# Recognition of a cold-shock protein by a minibinder

The target was a cold-shock protein from Chloroflexota.

Target sequence: MSEKETGTVKWFNAAKGFGFISREEGEDVFVHYSAITADGFRSLEEGQRVKFNIEETPKGLQAADVEIVGGGSGSETSGPTSFW

Starting binder sequence: GYELIIEFVDKNGKAVFEIILRNDGNTYYIGAFRNGTPTFFGAKIKGSKFKVSNFVKLLKEIPKSFMIEMFKEAKEKGLKLKIEFFDLDKELQQ

Predicted starting complex, target first:
């Protein structure tokens, strides 16, 4: 119950600051950039592995406390191969 | 897949209201925003090939209060309606 769920970023529109995370089971979940851990990386890339909590809200189902835990190739398109 | 973007923009081209609908070939997504802040969102209608009627269904799910505020503010401020439709597999053909 207290453990975060792991999923894969299905798509993320960096210009608009939102996207969706696919889950092992269940509906894809909305993620807004403000839900990403604030320590500097508030964007996501398709294919990144993330951990997050699910919140059911009147606005819809959303991810909270999103943290990148693996994968990620977004910075590689700009040069460096560092993780994130 | 297909993406439909409906915006009301101010005189500087800044989007005050946005409704973004997307079908990725499997799932339909919706996001509604006021000044970049999400007000309604979801992943709906799974396992469906693209149908325009499914975008219409999703538009009907947007809270009525958002729609009323959007049209009222658009009229008061003279916001311009902007609609864009993209084939996500063929964006170069837009």
């Amino acid at each position: 119950m207290s453990e975060k769920e792991t999923g894969t970023v299905k798509w993320f529109n960096a210009a608009k600051g939102f996207g969706f995370i696919s889950r092992e089971e269940g509906e894809d979940v909305f993620v807004h950039y403000s839900a990403i851990t604030a320590d500097g990386f508030r964007s996501l890339e398709e294919g990144q592995r993330v951990k997050f909590n699910i919140e059911e809200t009147p606005k819809g189902l959303q991810a909270a406390d999103v943290e990148i835990v693996g994968g990620g190739s977004g910075s590689e398109t700009s040069g460096p191969t560092s993780f994130w | 897949g297909y993406e439909l973007i409906i915006e009301f923009v101010d005189k500087n081209g800044k989007a005050v209201f946005e409704i973004i609908l997307r079908n990725d070939g499997n799932t339909y997504y919706i996001g509604a925003f006021r000044n970049g802040t999400p007000t309604f969102f979801g992943a709906k209608i799974k396992g469906s090939k693209f149908k325009v009627s499914n975008f219409v269904k999703l538009l009907k799910e947007i809270p009525k209060s958002f729609m009323i505020e959007m049209f009222k503010e658009a009229k008061e401020k003279g916001l311009k309606l902007k609609i864009e439709f993209f084939d996500l597999d063929k964006e170069l053909q837009q």

All structures and binding effects described here were inferred by computation, and none was measured.

## The aromatic contacts and the target's K16

The first mutant, F33Y/F41Y, was predicted to impair binding severely. In the starting binder, F33 on strand 3 lay against target F18 and F30, while F41 on strand 4 nestled among target F30 and K59 through Q62. The mutant could not be placed reliably on the target. An added hydroxyl may have been hard to bury at either site, and the starting design remained the current lead.

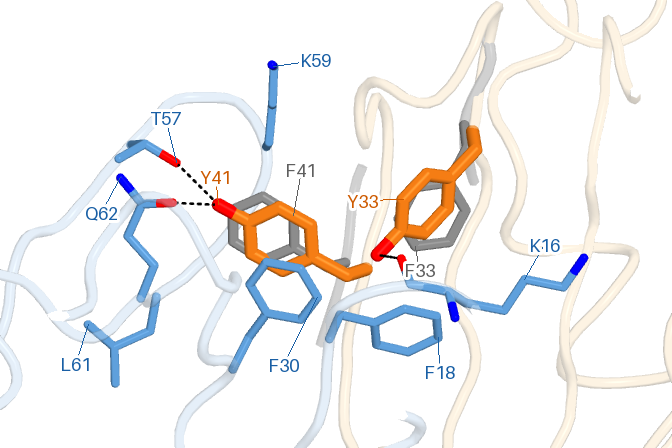
Binder replacements F41Y and F33Y near target F18, F30 and K59, with old side chains in gray, new ones in orange and target residues in blue. The close-ups each come from a single predicted structure, whose polar contacts are dashed; the text goes by what most predictions agree on, which may be fewer bonds.

E18W/K46H left predicted affinity about the same and was not kept. On binder strand 2, tryptophan still rested against target K16 but gave up the glutamate's salt bridge, suggesting that this charge pair was dispensable. Loop position 46 only grazed target E27 with either side chain, and binder A43 lost its contact with target D28.

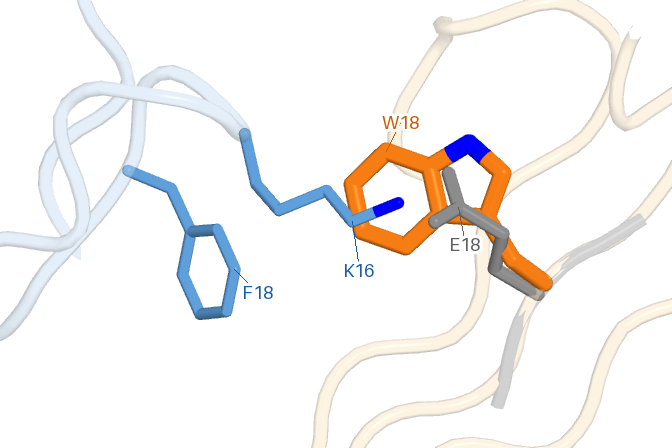
Binder replacement E18W beside target K16 and F18.

With E7I/F40S, predicted affinity fell. Binder E7 on strand 1 had also formed a salt bridge with target K16, whereas F40 on strand 4 had scarcely reached target K59. Losing the charge pair was a plausible cause, but no dependable complex emerged and neither replacement was tested alone.

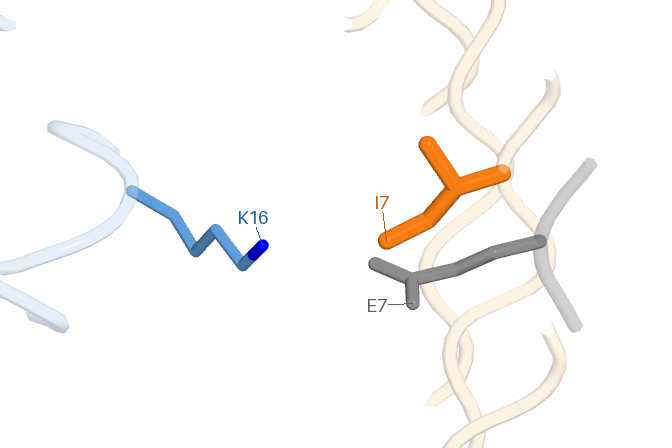
Binder replacement E7I beside target K16.

## Around the target's W11

E18R/Y29I was far inferior to the current lead by the score. Binder Y29 on strand 3 had covered target W11 and F20 and hydrogen-bonded to K10 and D28. Isoleucine offered neither ring nor hydroxyl, and arginine at position 18 may have repelled target K16. The mutant's position was too uncertain to check either idea.

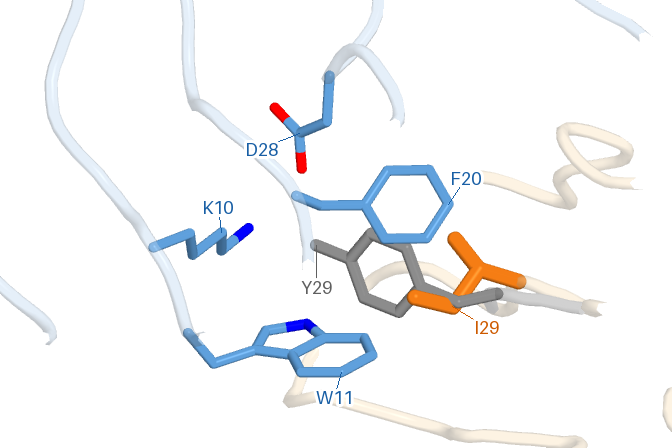
Binder replacement Y29I, overlaid on the earlier design's pose, with target K10, W11, F20 and D28.

Predicted affinity fell steeply for E18K/R22H, both on strand 2. The long side chain of binder R22 had leaned on target W11, a pairing that generally suits arginine. Histidine may have been too short, or a positive residue facing target K16 may again have been costly. The model offered no trustworthy bound arrangement.

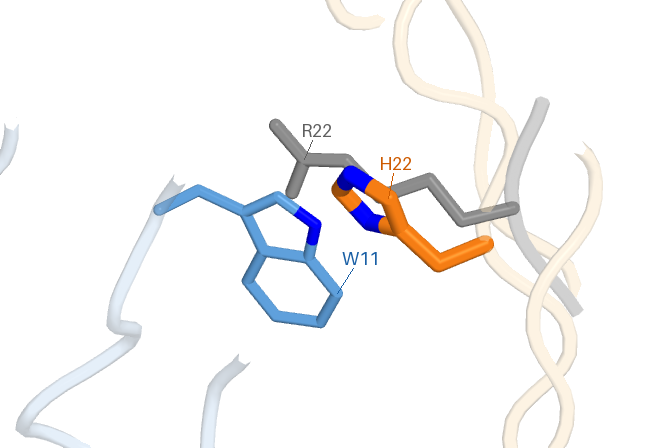
Binder replacement R22H beside target W11.

## Along the target's K59 loop

G36H/F40D was much less likely to bind, by the model. Binder G36, in a loop, had only brushed target H32, as F40 had brushed target K59. These faint contacts did not explain the loss, and the mutant had no well-defined placement.

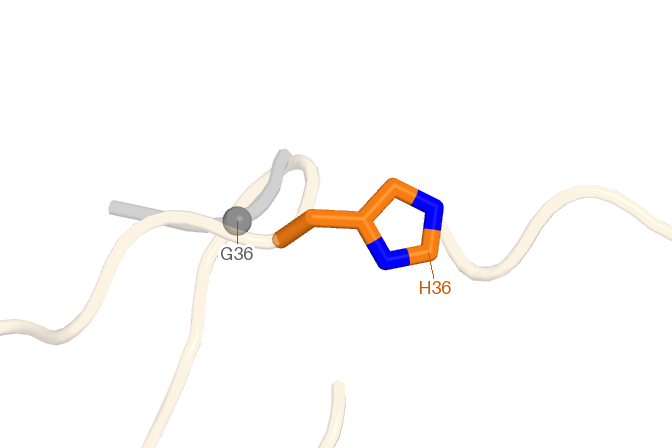
Binder replacement G36H, overlaid on the earlier design's pose, with no target residue near enough to draw.

G42R was predicted to improve binding and became the current lead. The glycine on strand 4 had hardly met target F20, whereas arginine formed a hydrogen bond to the backbone of target K59. The gain probably came from this additional hold on the target's loop.

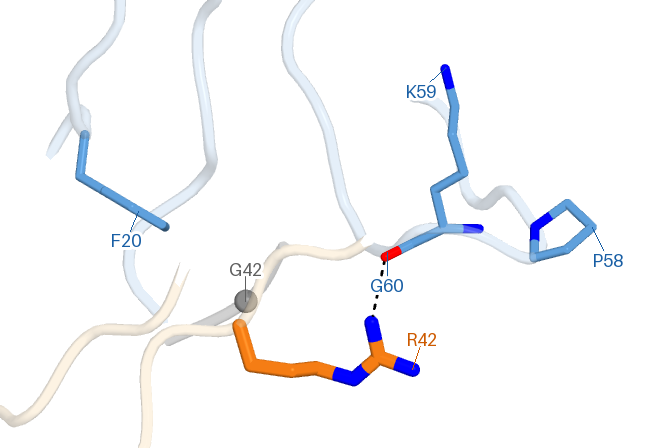
Binder replacement G42R with target F20, P58, K59 and G60.

F41M, made on this new background, sent predicted affinity sharply down. Methionine preserved the main-chain hydrogen bond with target K59 and still touched F30, K59 and G60, but it lost L61 and Q62. A broad, rigid ring apparently filled this site better than a flexible chain.

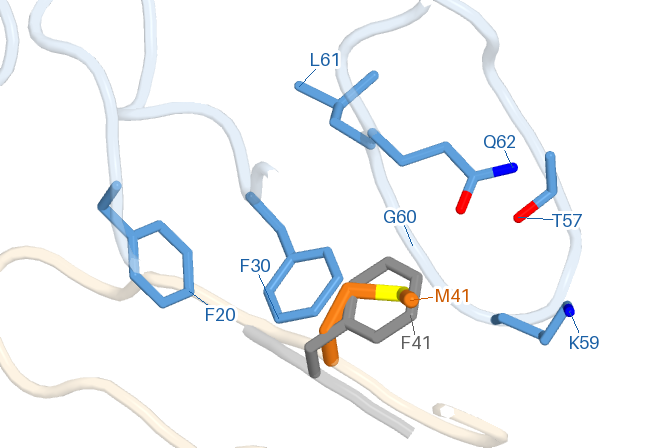
Binder replacement F41M among target F30, K59, G60, L61 and Q62.

The mutant E7S/F41M proved far inferior by the score. It combined the loss of the ring with removal of the binder's E7 salt bridge to target K16, and yielded no reliable complex. Since F41M alone was already very costly, the serine's contribution could not be judged.

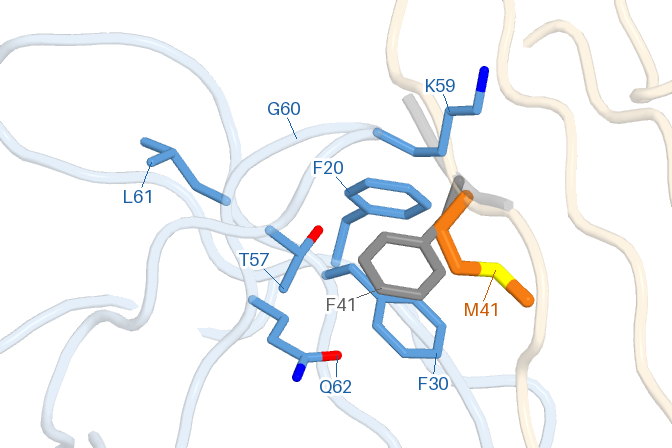
Binder replacement F41M in the double mutant, with target F30, K59, L61 and Q62.

## The target's central sheet and D28

With G31V/K64E, predicted affinity rose, and both replacements entered the current lead. Binder G31 on strand 3 had made no lasting contact, but valine reached target F18, F20 and F30. Position 64 on helix 2 had no steady partner on the target before or after. Filling a hydrophobic gap with valine was the likelier explanation, although no mutant separated the two.

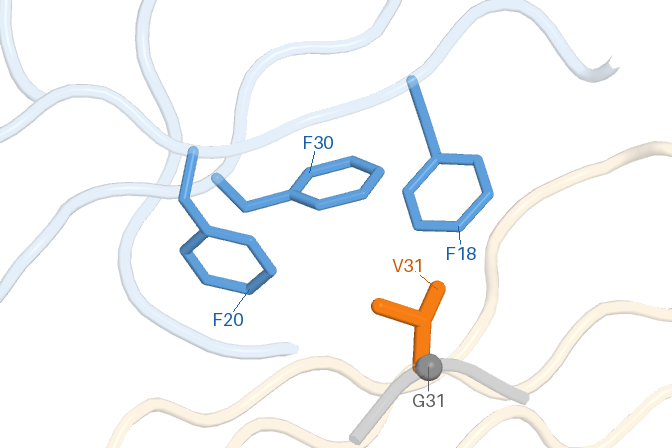
Binder replacement G31V with target F18, F20 and F30.

A43Y made binding far less likely, by the model. The alanine on strand 4 had fitted against target F20 and D28. Tyrosine instead lay along target E27 and D28 and hydrogen-bonded to the D28 backbone. That bond seemingly could not compensate for the extra bulk and the lost contact with F20.

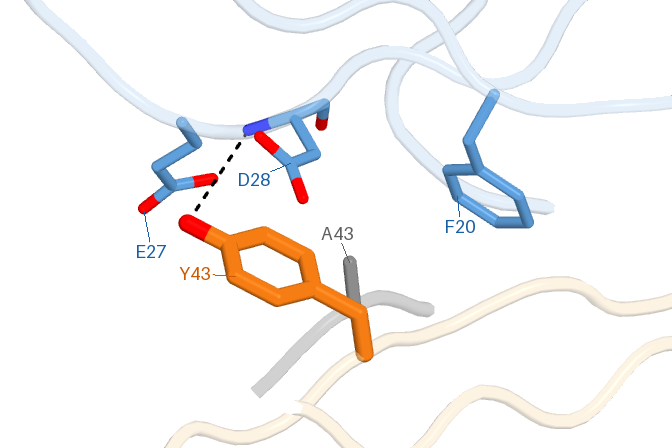
Binder replacement A43Y with target F20, E27 and D28.

Y29R was predicted to impair binding greatly. Arginine retained target F20 and formed a salt bridge with D28, but it lost W11 and brought a positive charge close to K10. A neutral hydroxyl probably suited the space between these opposite charges better, since it can both donate and accept hydrogen bonds.

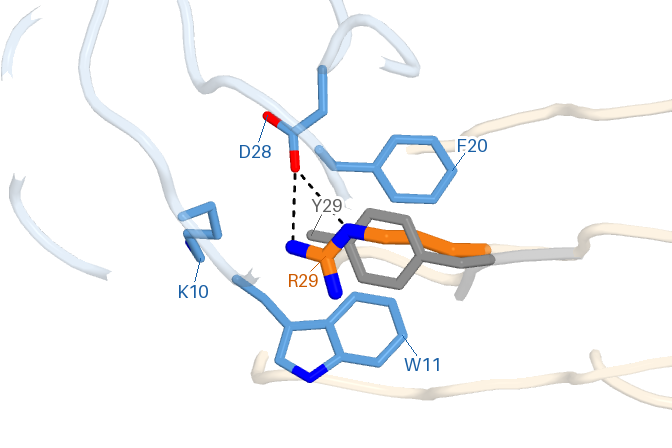
Binder replacement Y29R among target K10, W11, F20 and D28.

## The flanking loops at the target's K59 and K16

T39K was level with the current lead by the score and was set aside. Both threonine and lysine on strand 4 merely skimmed target K59. The backbone hydrogen bond between binder P38 and that residue disappeared without evident cost.

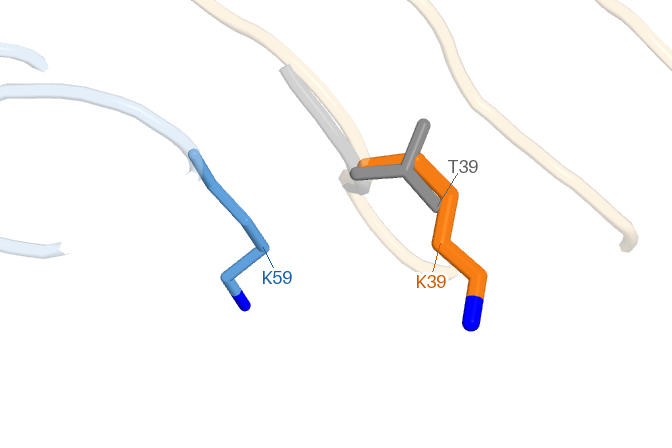
Binder replacement T39K beside target K59.

For E18Q/I20L, predicted affinity hardly moved, so the current lead stood. Glutamine surrendered the salt bridge to target K16, and leucine, also on strand 2, kept target F18 while losing K16. As with E18W, the negative charge at binder position 18 appeared optional.

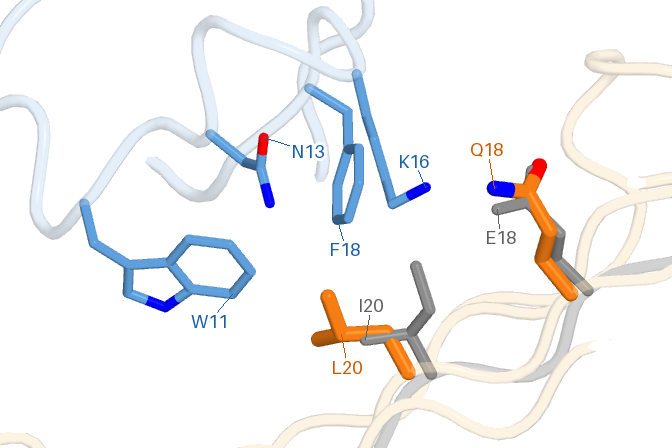
Binder replacements I20L and E18Q with target W11, N13, K16 and F18.

P38M/F41Q was inferior by the score. At binder position 38 on strand 4, methionine kept target F30 but traded contact with H32 for K59. Glutamine at 41 gained a hydrogen bond to the backbone of target L61 while losing the ring's close fit against K59, L61 and Q62. Both backbone bonds to K59 survived, which pointed to poorer side-chain fit at one or both positions.

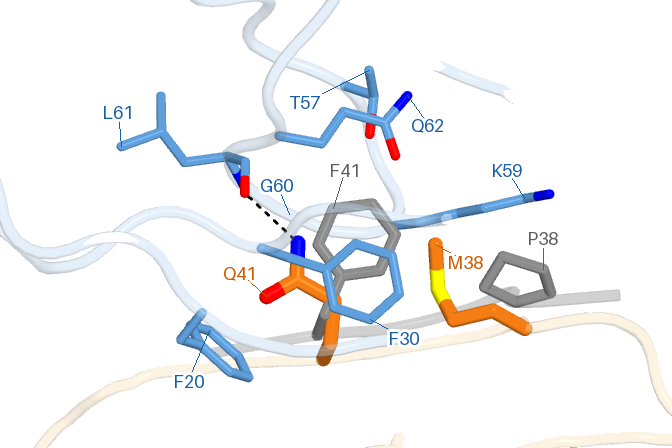
Binder replacements F41Q and P38M with target F30, K59, G60, L61 and Q62.

## The binder's third strand

Y29V lowered predicted affinity. Valine touched only target F20, giving up W11 and the hydrogen bonds to K10 and D28. Elsewhere, binder T27 gained a hydrogen bond to target K10, while binder D24 came close to the similarly charged target D28. A small hydrophobic group apparently replaced only part of what tyrosine supplied.

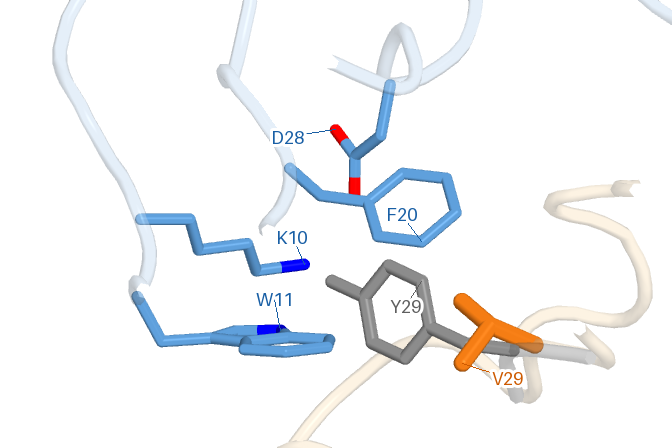
Binder replacement Y29V among target K10, W11, F20 and D28.

F33L/F40Y was more likely to bind, by the model, and was adopted. In the current lead, binder F33 had rested only on target F18, and leucine did the same. Tyrosine at 40 remained as marginal to target K59 as phenylalanine had been. The contacts thus revealed neither the reason for the gain nor which replacement produced it.

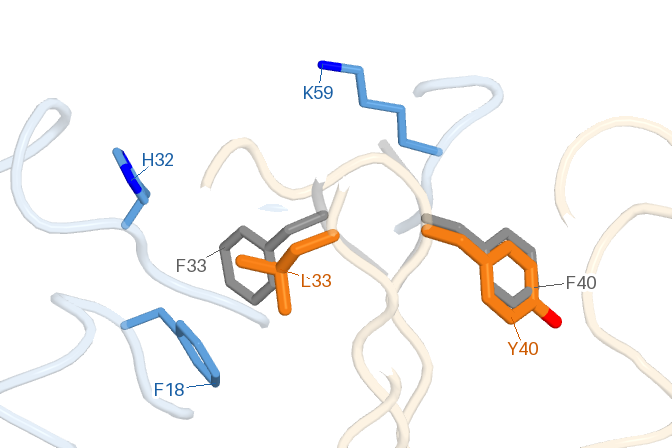
Binder replacements F33L and F40Y with target F18, H32 and K59.

## The assembled interface

The best design carried G31V/F33L/F40Y/G42R/K64E. It was far superior to the starting design by the score, and its interface was predicted with confidence.

Final binder sequence: GYELIIEFVDKNGKAVFEIILRNDGNTYYIVALRNGTPTYFRAKIKGSKFKVSNFVKLLKEIPESFMIEMFKEAKEKGLKLKIEFFDLDKELQQ

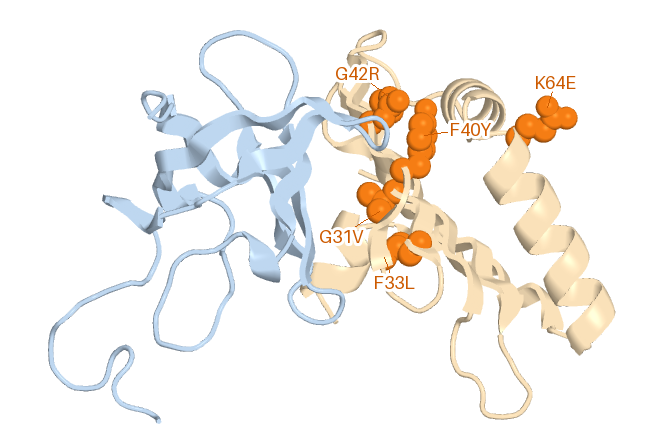
The whole final complex, with the target in pale blue, the binder in pale orange and side chains that differ from the start as orange spheres.

The predictions favored a binder that covered the target's aromatic face with side chains of fitting size. Binder Y29 supplied a ring for target W11 and F20 and a hydrogen bond to D28, while binder F41 filled the site between target F30 and K59 through Q62. Every mutant that altered either position lost predicted affinity. Around them, the preferred design placed compact hydrophobic residues at I20, V31, L33, P38 and A43.

At the edges, the favored binder held the backbone of target K59 through P38, F41 and R42, laid R22 against target W11, and paired E7 with target K16. Binder position 18 tolerated neutral residues. The predictions argued against arginine or small aliphatic residues at 29, tyrosine's bulk at 43, and giving up phenylalanine at 41. On the weaker evidence of double mutants, they also discouraged a positive charge at 18 and small polar or acidic residues at 40.